# Mutating a nanobody against a bacterial stabilization protein

Target, a bacterial stabilization protein: MKLRYTLPALADLDSILTYVAEASPRGAARVQQRIQHVIDLLLTHPEIGLRTDDPDIRRLTTTPYPFLVFYEIGNEEIIIHAIRHGARDPGGMPGSHGSI

Starting nanobody, numbered sequentially along its chain: QVQLVESGGGLVQAGGSLRLSCAASGITFSKYFMAWYRQDPGKQRALVARILRVGAAFYDDSVKGRFTISRDNAKNTVHLQMNSLKPEDTAVYYCNALNTKRKEEYWGQGTQVTVSS

This is the structural model for those sequences.
């Protein structure tokens, strides 16, 4: 089982980490470690995310952080499609902070 | 003019190490994701490692634990430390710079790495 990020997902992660790093470089490192840990769990537990309205896409929370990871279980791979802020702006859901 | 110039390739015995370097000019380096790709003889170009602006690094499973990507934004360079090299690592290695907001992607000319038995 392999892990793959789409280009939009890389952009989302970059935006999140860059934003956090402007206020706290150590905070950005902690967020990165948690997001990566949660995503790595998908390699052994691919079904832990909740289903979305798209039958191919699941979402997983990065507790204690409010980020949602949107992913697909493909043929022998996990595909990360998006990483969005879950509840920061209800009018902007399911948009990510990278879109702002 | 954007340029990515790779160096540090060469011939090495299996089990050996090499350090690839890529010097970037003509871009605001700190705004780009940097990556190393490789092209095996007769195959498509494949991602080896990627590093984001704040240092988050990602690796292909075949190199995880053996290769380390790093960047120095002050010097506009990205590096690939390759340890425990295997004959299967023989390829042309390419530096890649990507800005997803501006949809800009640039490639170097490549550097040959050859690992002998």
């Amino acid at each position: 089982m392999k892990l793959r990020y789409t280009l939009p997902a890389l952009a989302d992660l970059d935006s999140i980490l860059t934003y956090v790093a402007e206020a706290s470089p150590r905070g950005a490192a902690r967020v990165q470690q948690r997001i990566q840990h949660v995503i790595d769990l998908l390699l052994t537990h691919p079904e832990i995310g909740l289903r979305t309205d798209d039958p191919d896409i699941r979402r997983l929370t990065t507790t204690p952080y409010p980020f949602l990871v949107f992913y697909e279980i493909g043929n022998e791979e996990i595909i990360i499609h998006a990483i969005r802020h879950g509840a920061r702006d209800p009018g902007g859901m399911p948009g990510s902070h990278g879109s702002i | 003019q954007v340029q990515l110039v790779e160096s540090g390739g060469g011939l090495v015995q299996a089990g050996g190490s090499l350090r690839l370097s890529c010097a970037a000019s003509g871009i605001t380096f700190s705004k780009y994701f940097m990556a190393w790709y490789r092209q095996d003889p007769g195959k498509q170009r494949a991602l080896v490692a990627r590093i984001l602006r704040v240092g988050a690094a990602f690796y292909d499973d075949s190199v995880k634990g053996r290769f380390t990507i790093s960047r120095d934004n002050a010097k506009n360079t990205v590096h690939l430390q390759m340890n425990s090299l295997k004959p299967e690592d023989t390829a042309v290695y390419y530096c890649n710079a990507l800005n997803t907001k501006r949809k800009e992607e640039y490639w170097g000319q490549g550097t040959q790495v050859t690992v002998s038995s």

All structures and outcomes here are computed predictions of the binding interface, and none is measured.

Round 1. The binder carrying Gly55 to Asn and Phe58 to Trp, both in CDR2, is predicted to underperform the baseline, which is the starting design. Gly55 has no stable contact with the target, while Phe58 rests against target Tyr5, Leu13 and Gln36. The double mutant has no reliable pose. The larger ring may crowd that surface, or the loop may need glycine's flexibility, but the two effects cannot be separated.

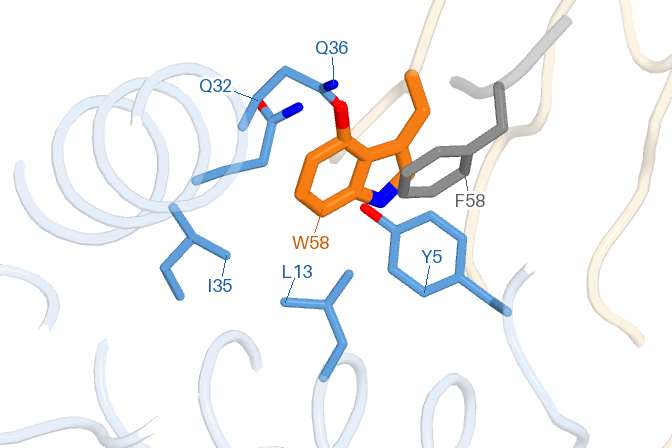
Phe58 to Trp near target Tyr5, Leu13 and Gln36, with the old side chain gray, the new one orange and target residues blue. Each close-up shows one of several predicted models, with close polar atoms joined by dashes; the text counts only contacts that most of the models share.

Round 2. In a word, the prediction for Arg53 to Leu, in CDR2, is neutral. Arg53 lies against target Asp14 and forms a salt bridge with it. Leucine gives up the charge but stays against Asp14 and makes a backbone hydrogen bond to it, which may offset the loss. The baseline keeps arginine.

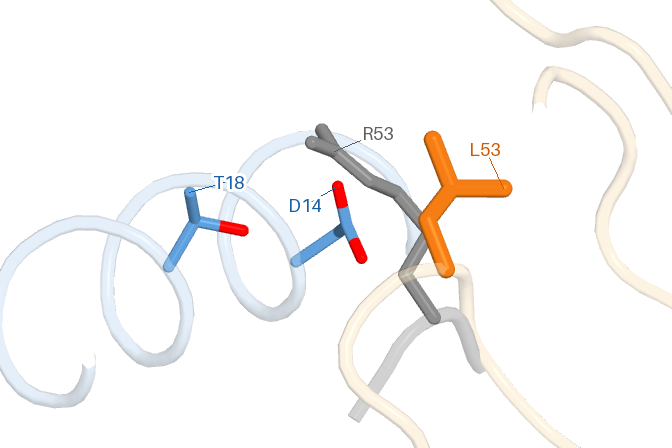
Arg53 to Leu beside target Asp14 and Thr18.

Round 3. Relative to the baseline, Phe33 to Arg in CDR1 lowers predicted affinity. Phe33 covers target Leu10, Ala11 and Asp14 on a helix, and with arginine the complex cannot be modelled confidently. A flexible, charged side chain is probably a poor cover for the leucine and alanine, even with an aspartate nearby.

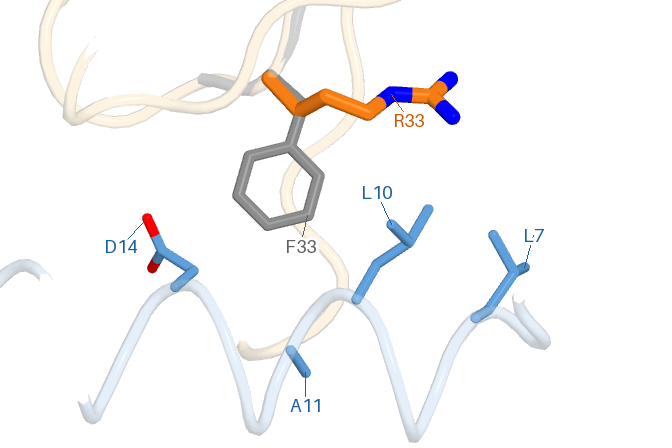
Phe33 to Arg, overlaid on the baseline pose near target Leu10, Ala11 and Asp14.

Round 4. Swapped into the baseline, Arg53 to His leaves predicted binding about the same. Histidine loses the salt bridge but still touches target Asp14 and makes two kinds of hydrogen bond to it, one involving the backbone. As with leucine, other bonding to Asp14 seems able to stand in for the charge pair at this stage. Arg53 stays.

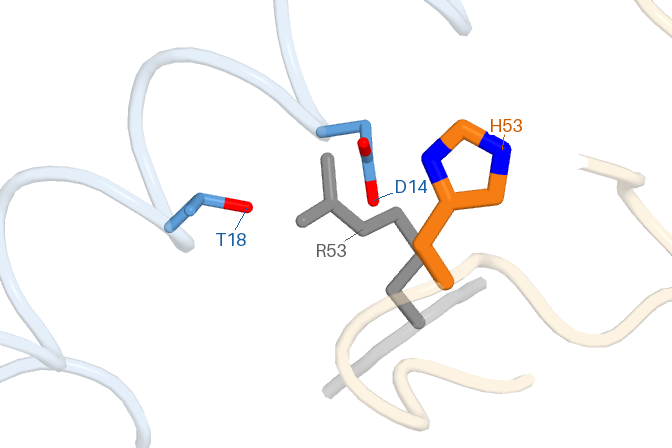
Arg53 to His beside target Asp14 and Thr18.

Round 5. The binder with Val54 to Leu, in CDR2, is a stronger predicted hit than the baseline. Valine touches target Leu17 and Thr18, whereas leucine touches only Thr18, so the contacts do not explain the gain. The longer nonpolar side chain may simply fit this stretch of helix better. Leu54 joins the baseline.

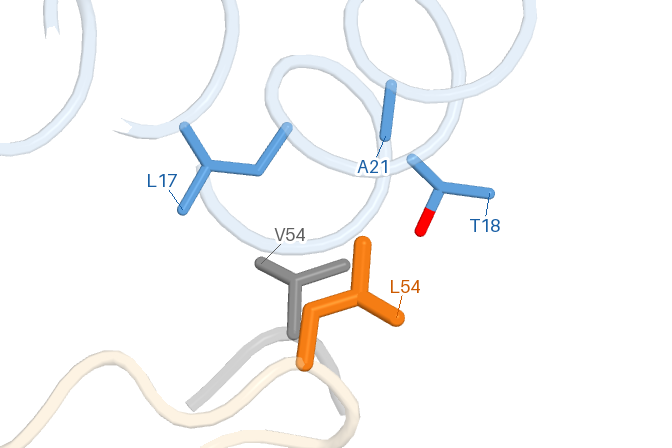
Val54 to Leu near target Leu17, Thr18 and Ala21.

Round 6. Carrying Leu52 to Gly in CDR2 and Thr100 to Ser in CDR3, the binder is predicted to fall far short of the baseline. Leu52 sits against target Leu13, and Thr100 against target Leu7 and Ala11. The mutant yields no dependable pose. Both mutations remove nonpolar surface, and glycine may also loosen its loop, but neither can be blamed individually.

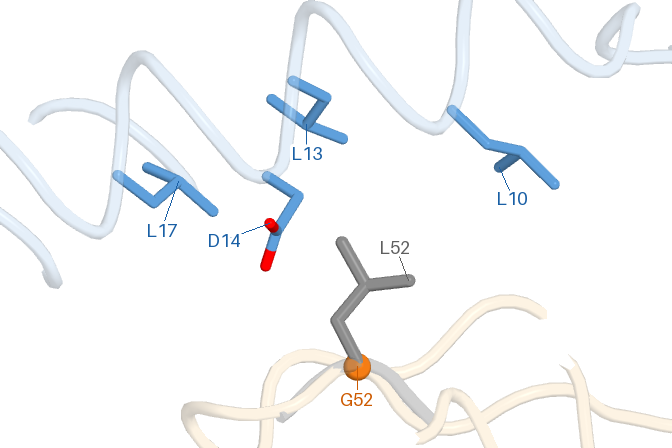
Leu52 to Gly, overlaid on the baseline pose near target Leu10, Leu13, Asp14 and Leu17.

Round 7. For Phe58 to Ser, the one-word prediction is worse. The ring packs against target Tyr5 and Leu13, while serine only grazes Gln36. Binder Asp60 gains a salt bridge to target Lys2, but this apparently does not make up for uncovering an aromatic and aliphatic patch.

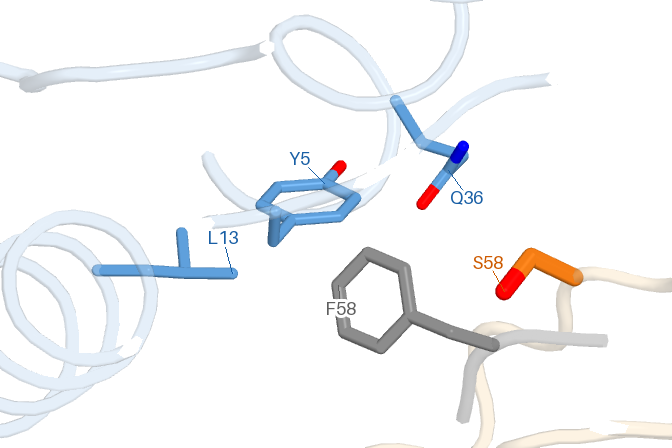
Phe58 to Ser near target Tyr5, Leu13 and Gln36.

Round 8. Against the baseline that now contains Leu54, Phe33 to Arg sharply lowers predicted affinity. Phe33 here contacts target Leu10 and Asp14, and arginine again leaves the binder without a credible pose. The same direction in two backgrounds supports the inference that this site needs a broad, largely nonpolar face.

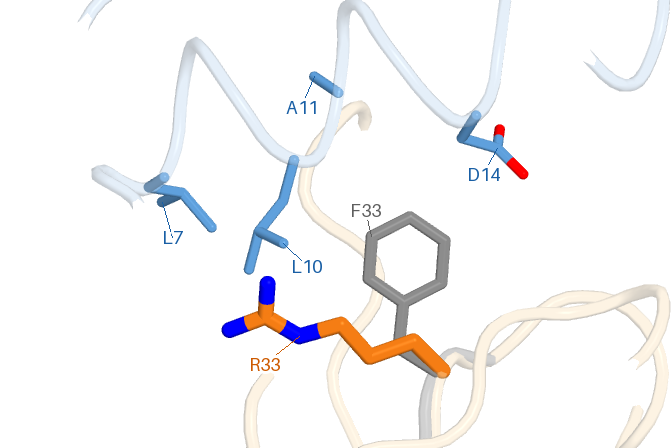
Phe33 to Arg, overlaid on the baseline pose near target Leu7, Leu10, Ala11 and Asp14.

Round 9. Introducing Thr100 to Leu makes little difference to predicted binding. Both side chains contact target Leu7 and Ala11. Elsewhere, binder Arg50 loses touch with target Leu10, and binder Leu98 with target Leu7, so any benefit from the more hydrophobic side chain may be cancelled by these losses. Thr100 is retained.

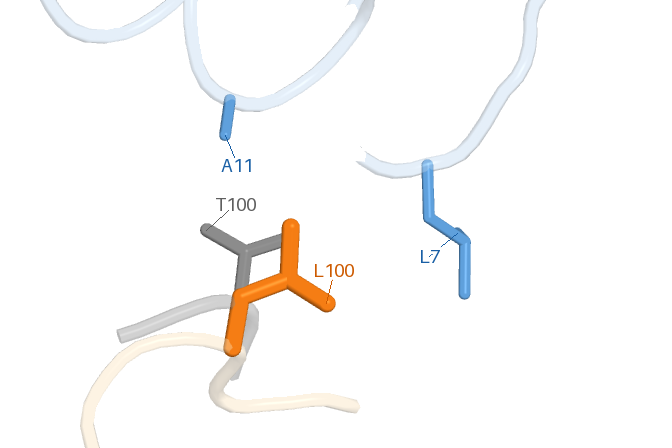
Thr100 to Leu beside target Leu7 and Ala11.

Round 10. With Phe33 to Trp, the binder is a stronger predicted hit than the baseline. Tryptophan keeps the contacts with target Leu10 and Asp14, extends over Ala11 and adds a hydrogen bond to Asp14. An indole plausibly suits this mixed surface because it offers both a wide nonpolar face and an NH donor. Although binder Leu98 loses its contact with target Leu7, Trp33 is carried forward.

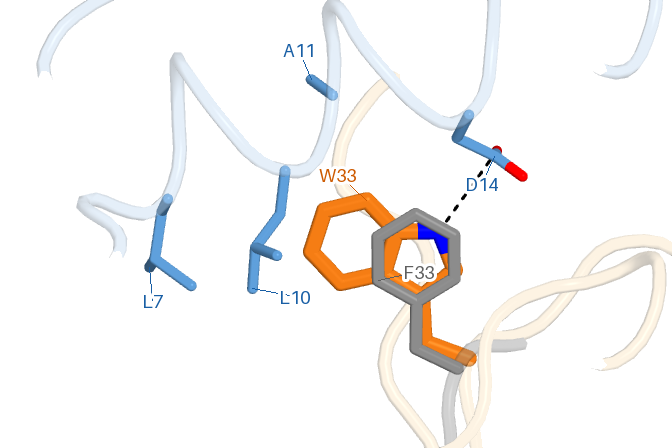
Phe33 to Trp near target Leu10, Ala11 and Asp14.

Round 11. The variant combining Leu52 to Lys and Phe58 to Tyr is predicted to underperform the baseline by a wide margin. In the baseline, Leu52 touches target Asp14, and Phe58 lies on target Tyr5, Leu10 and Leu13. The variant cannot be placed with confidence. Each mutation brings a polar group toward a largely hydrophobic area, which may be costly, though their separate effects are unknown.

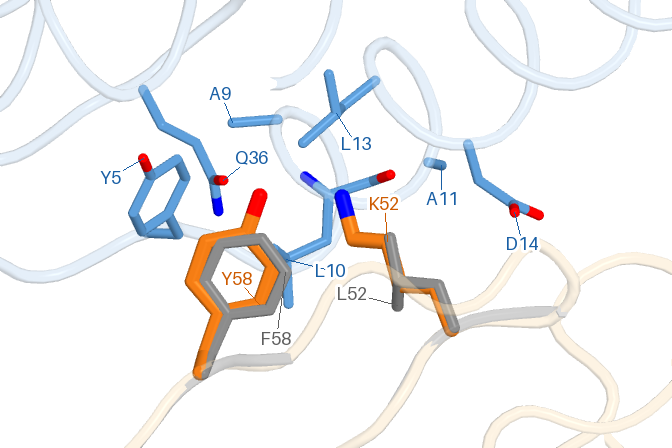
Leu52 to Lys and Phe58 to Tyr, overlaid on the baseline pose near target Tyr5, Leu10, Leu13 and Asp14.

Round 12. Summed up briefly, Arg53 to Phe is predicted to be much worse. Arg53 now has a hydrogen bond to target Thr18 as well as its salt bridge to Asp14. Phenylalanine rests against Asp14 but makes neither bond. Leucine and histidine, tolerated in the starting design, each hydrogen-bonded to Asp14, so the likely problem is losing all polar bonding here. The changed background may also matter.

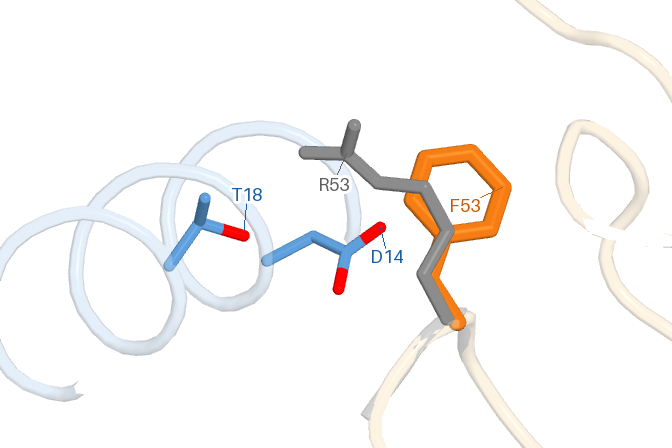
Arg53 to Phe beside target Asp14 and Thr18.

Round 13. Compared with the baseline, Lys31 to Asp in CDR1 together with Ala56 to Val in CDR2 raises predicted affinity. Neither residue at position 31 has a persistent target contact. Valine touches target Gln32, as alanine does, and binder Phe58 loses its contact with target Leu13. These contacts leave the gain unexplained. Fuller packing at 56 or the shift in charge at 31 could contribute, and both mutations enter the baseline.

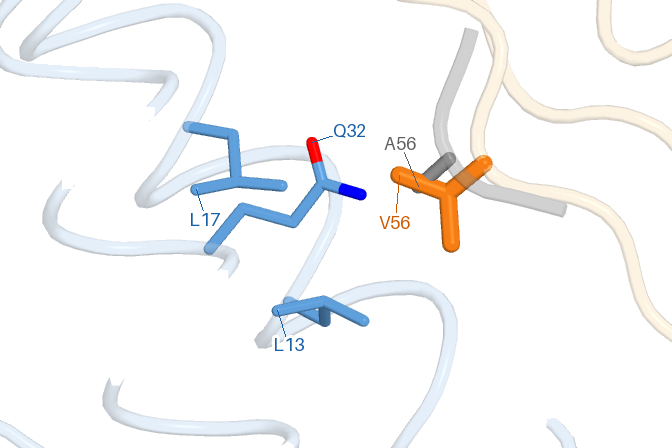
Ala56 to Val near target Leu13, Leu17 and Gln32.

Round 14. Placed in the new baseline, Thr28 to Ile in CDR1 and Arg53 to Phe severely impair predicted binding. Position 28 makes no lasting target contact with either side chain. Arg53 packs against target Asp14 and Thr18, with a salt bridge and a backbone hydrogen bond to the first and a hydrogen bond to the second. Phenylalanine keeps only the packing on Asp14, and binder Trp33 stops packing on that residue. Position 53 is the likelier cause, although this pair alone cannot establish it.

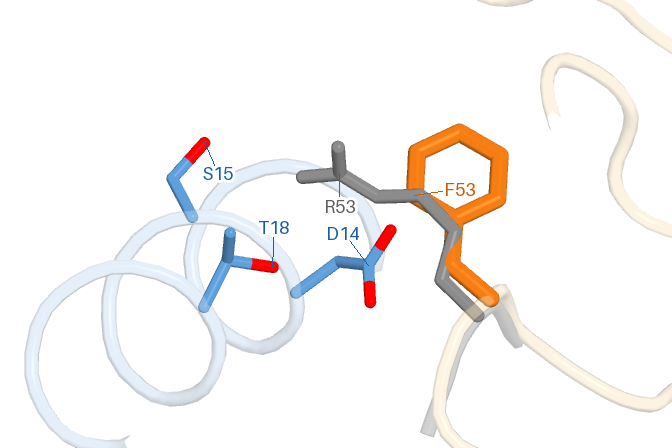
Arg53 to Phe near target Asp14, Ser15 and Thr18.

Round 15. The binder with Arg53 to Phe alone is a far weaker predicted hit than the baseline. The same bonds to target Asp14 and Thr18 disappear, and a regained contact between binder Leu98 and target Leu7 does not rescue it. Phenylalanine is therefore enough to cause a large drop without the mutation at position 28.

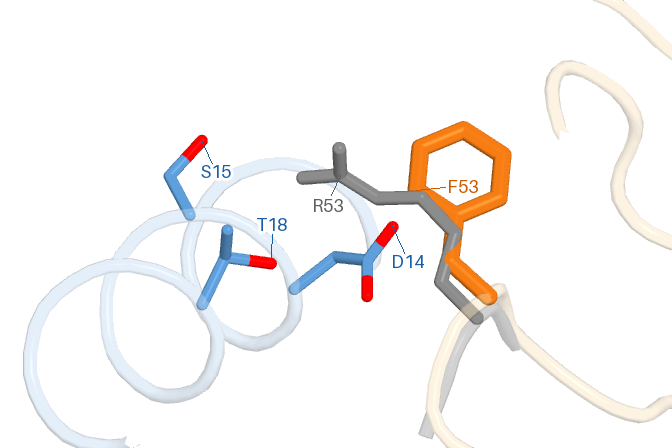
Arg53 to Phe on its own, near target Asp14, Ser15 and Thr18.

Round 16. The binder carrying Leu52 to Arg is predicted to perform far below the baseline. Leu52 touches target Asp14, so a positive charge might seem suitable, yet no convincing pose emerges. Leu52 also contacts target Leu13 in earlier models, and the space probably suits a compact hydrophobic side chain. That reading fits the glycine and lysine variants too, although each carries a second mutation.

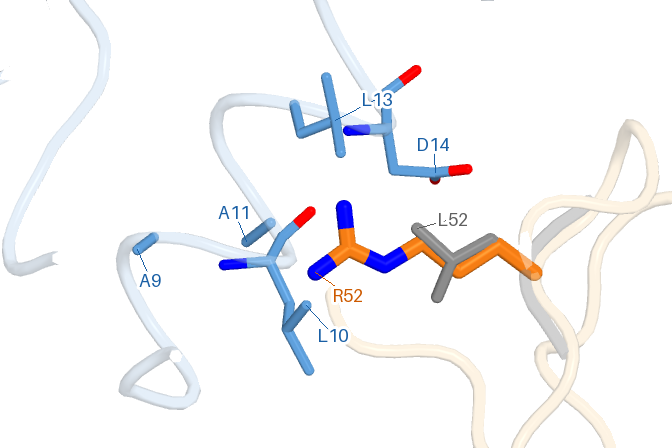
Leu52 to Arg, overlaid on the baseline pose near target Leu10, Leu13 and Asp14.

Round 17. In a word, Leu54 to Met is predicted to be worse. Leucine now contacts target Leu17, while methionine reaches Leu17, Thr18 and Ala21. As with valine, touching more residues does not mean better predicted binding. Methionine's greater flexibility may be a cost, but the contacts do not settle this. Leu54 stays.

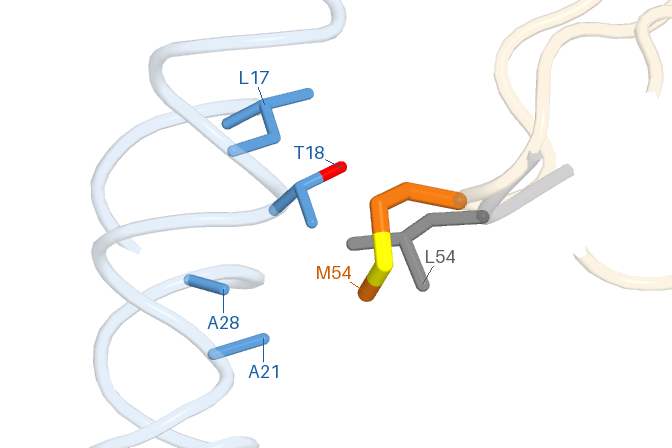
Leu54 to Met near target Leu17, Thr18 and Ala21.

The best design is the baseline set in round 13, carrying Lys31 to Asp, Phe33 to Trp, Val54 to Leu and Ala56 to Val. It is predicted to bind far better than the starting nanobody, with moderate confidence in the modelled interface.

Final sequence: QVQLVESGGGLVQAGGSLRLSCAASGITFSDYWMAWYRQDPGKQRALVARILRLGVAFYDDSVKGRFTISRDNAKNTVHLQMNSLKPEDTAVYYCNALNTKRKEEYWGQGTQVTVSS

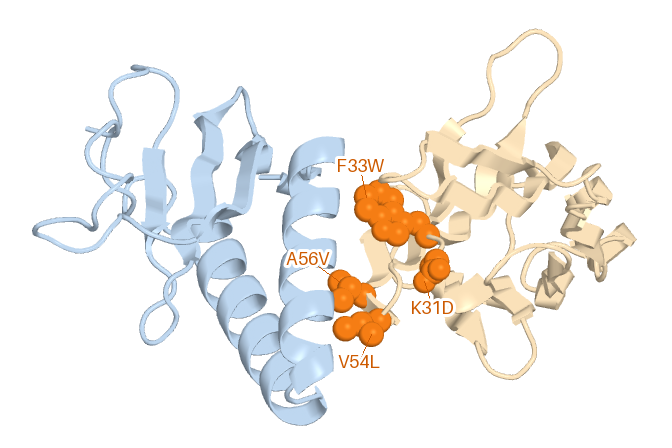
The final complex, with the target pale blue, the binder pale orange and side chains that differ from the start as orange spheres.

The predictions favor a binder that covers the target helix around Leu10, Ala11, Leu17 and Thr18 while making polar bonds to its Asp14. Binder position 33 does best with tryptophan, which provides both nonpolar cover and a hydrogen bond. Position 53 favors a residue that bonds to Asp14, and arginine also reaches Thr18. Leucine and histidine match it there, but are tested only in the starting design.

Around these anchors, the models prefer leucine at binder positions 52 and 54, and phenylalanine at 58 over target Tyr5 and Leu10. Val56, against target Gln32, and Asp31 are supported only as a pair, while position 100 accepts threonine or leucine. Binder framework residue Asp61 forms a salt bridge with target Lys2 in the final model, though its contribution is untested.

The predictions argue against arginine at binder positions 33 and 52, phenylalanine at 53, methionine at 54 and serine at 58. They give no support to adding positive charge merely because target Asp14 is close, or to choosing a side chain just because it touches more of the target.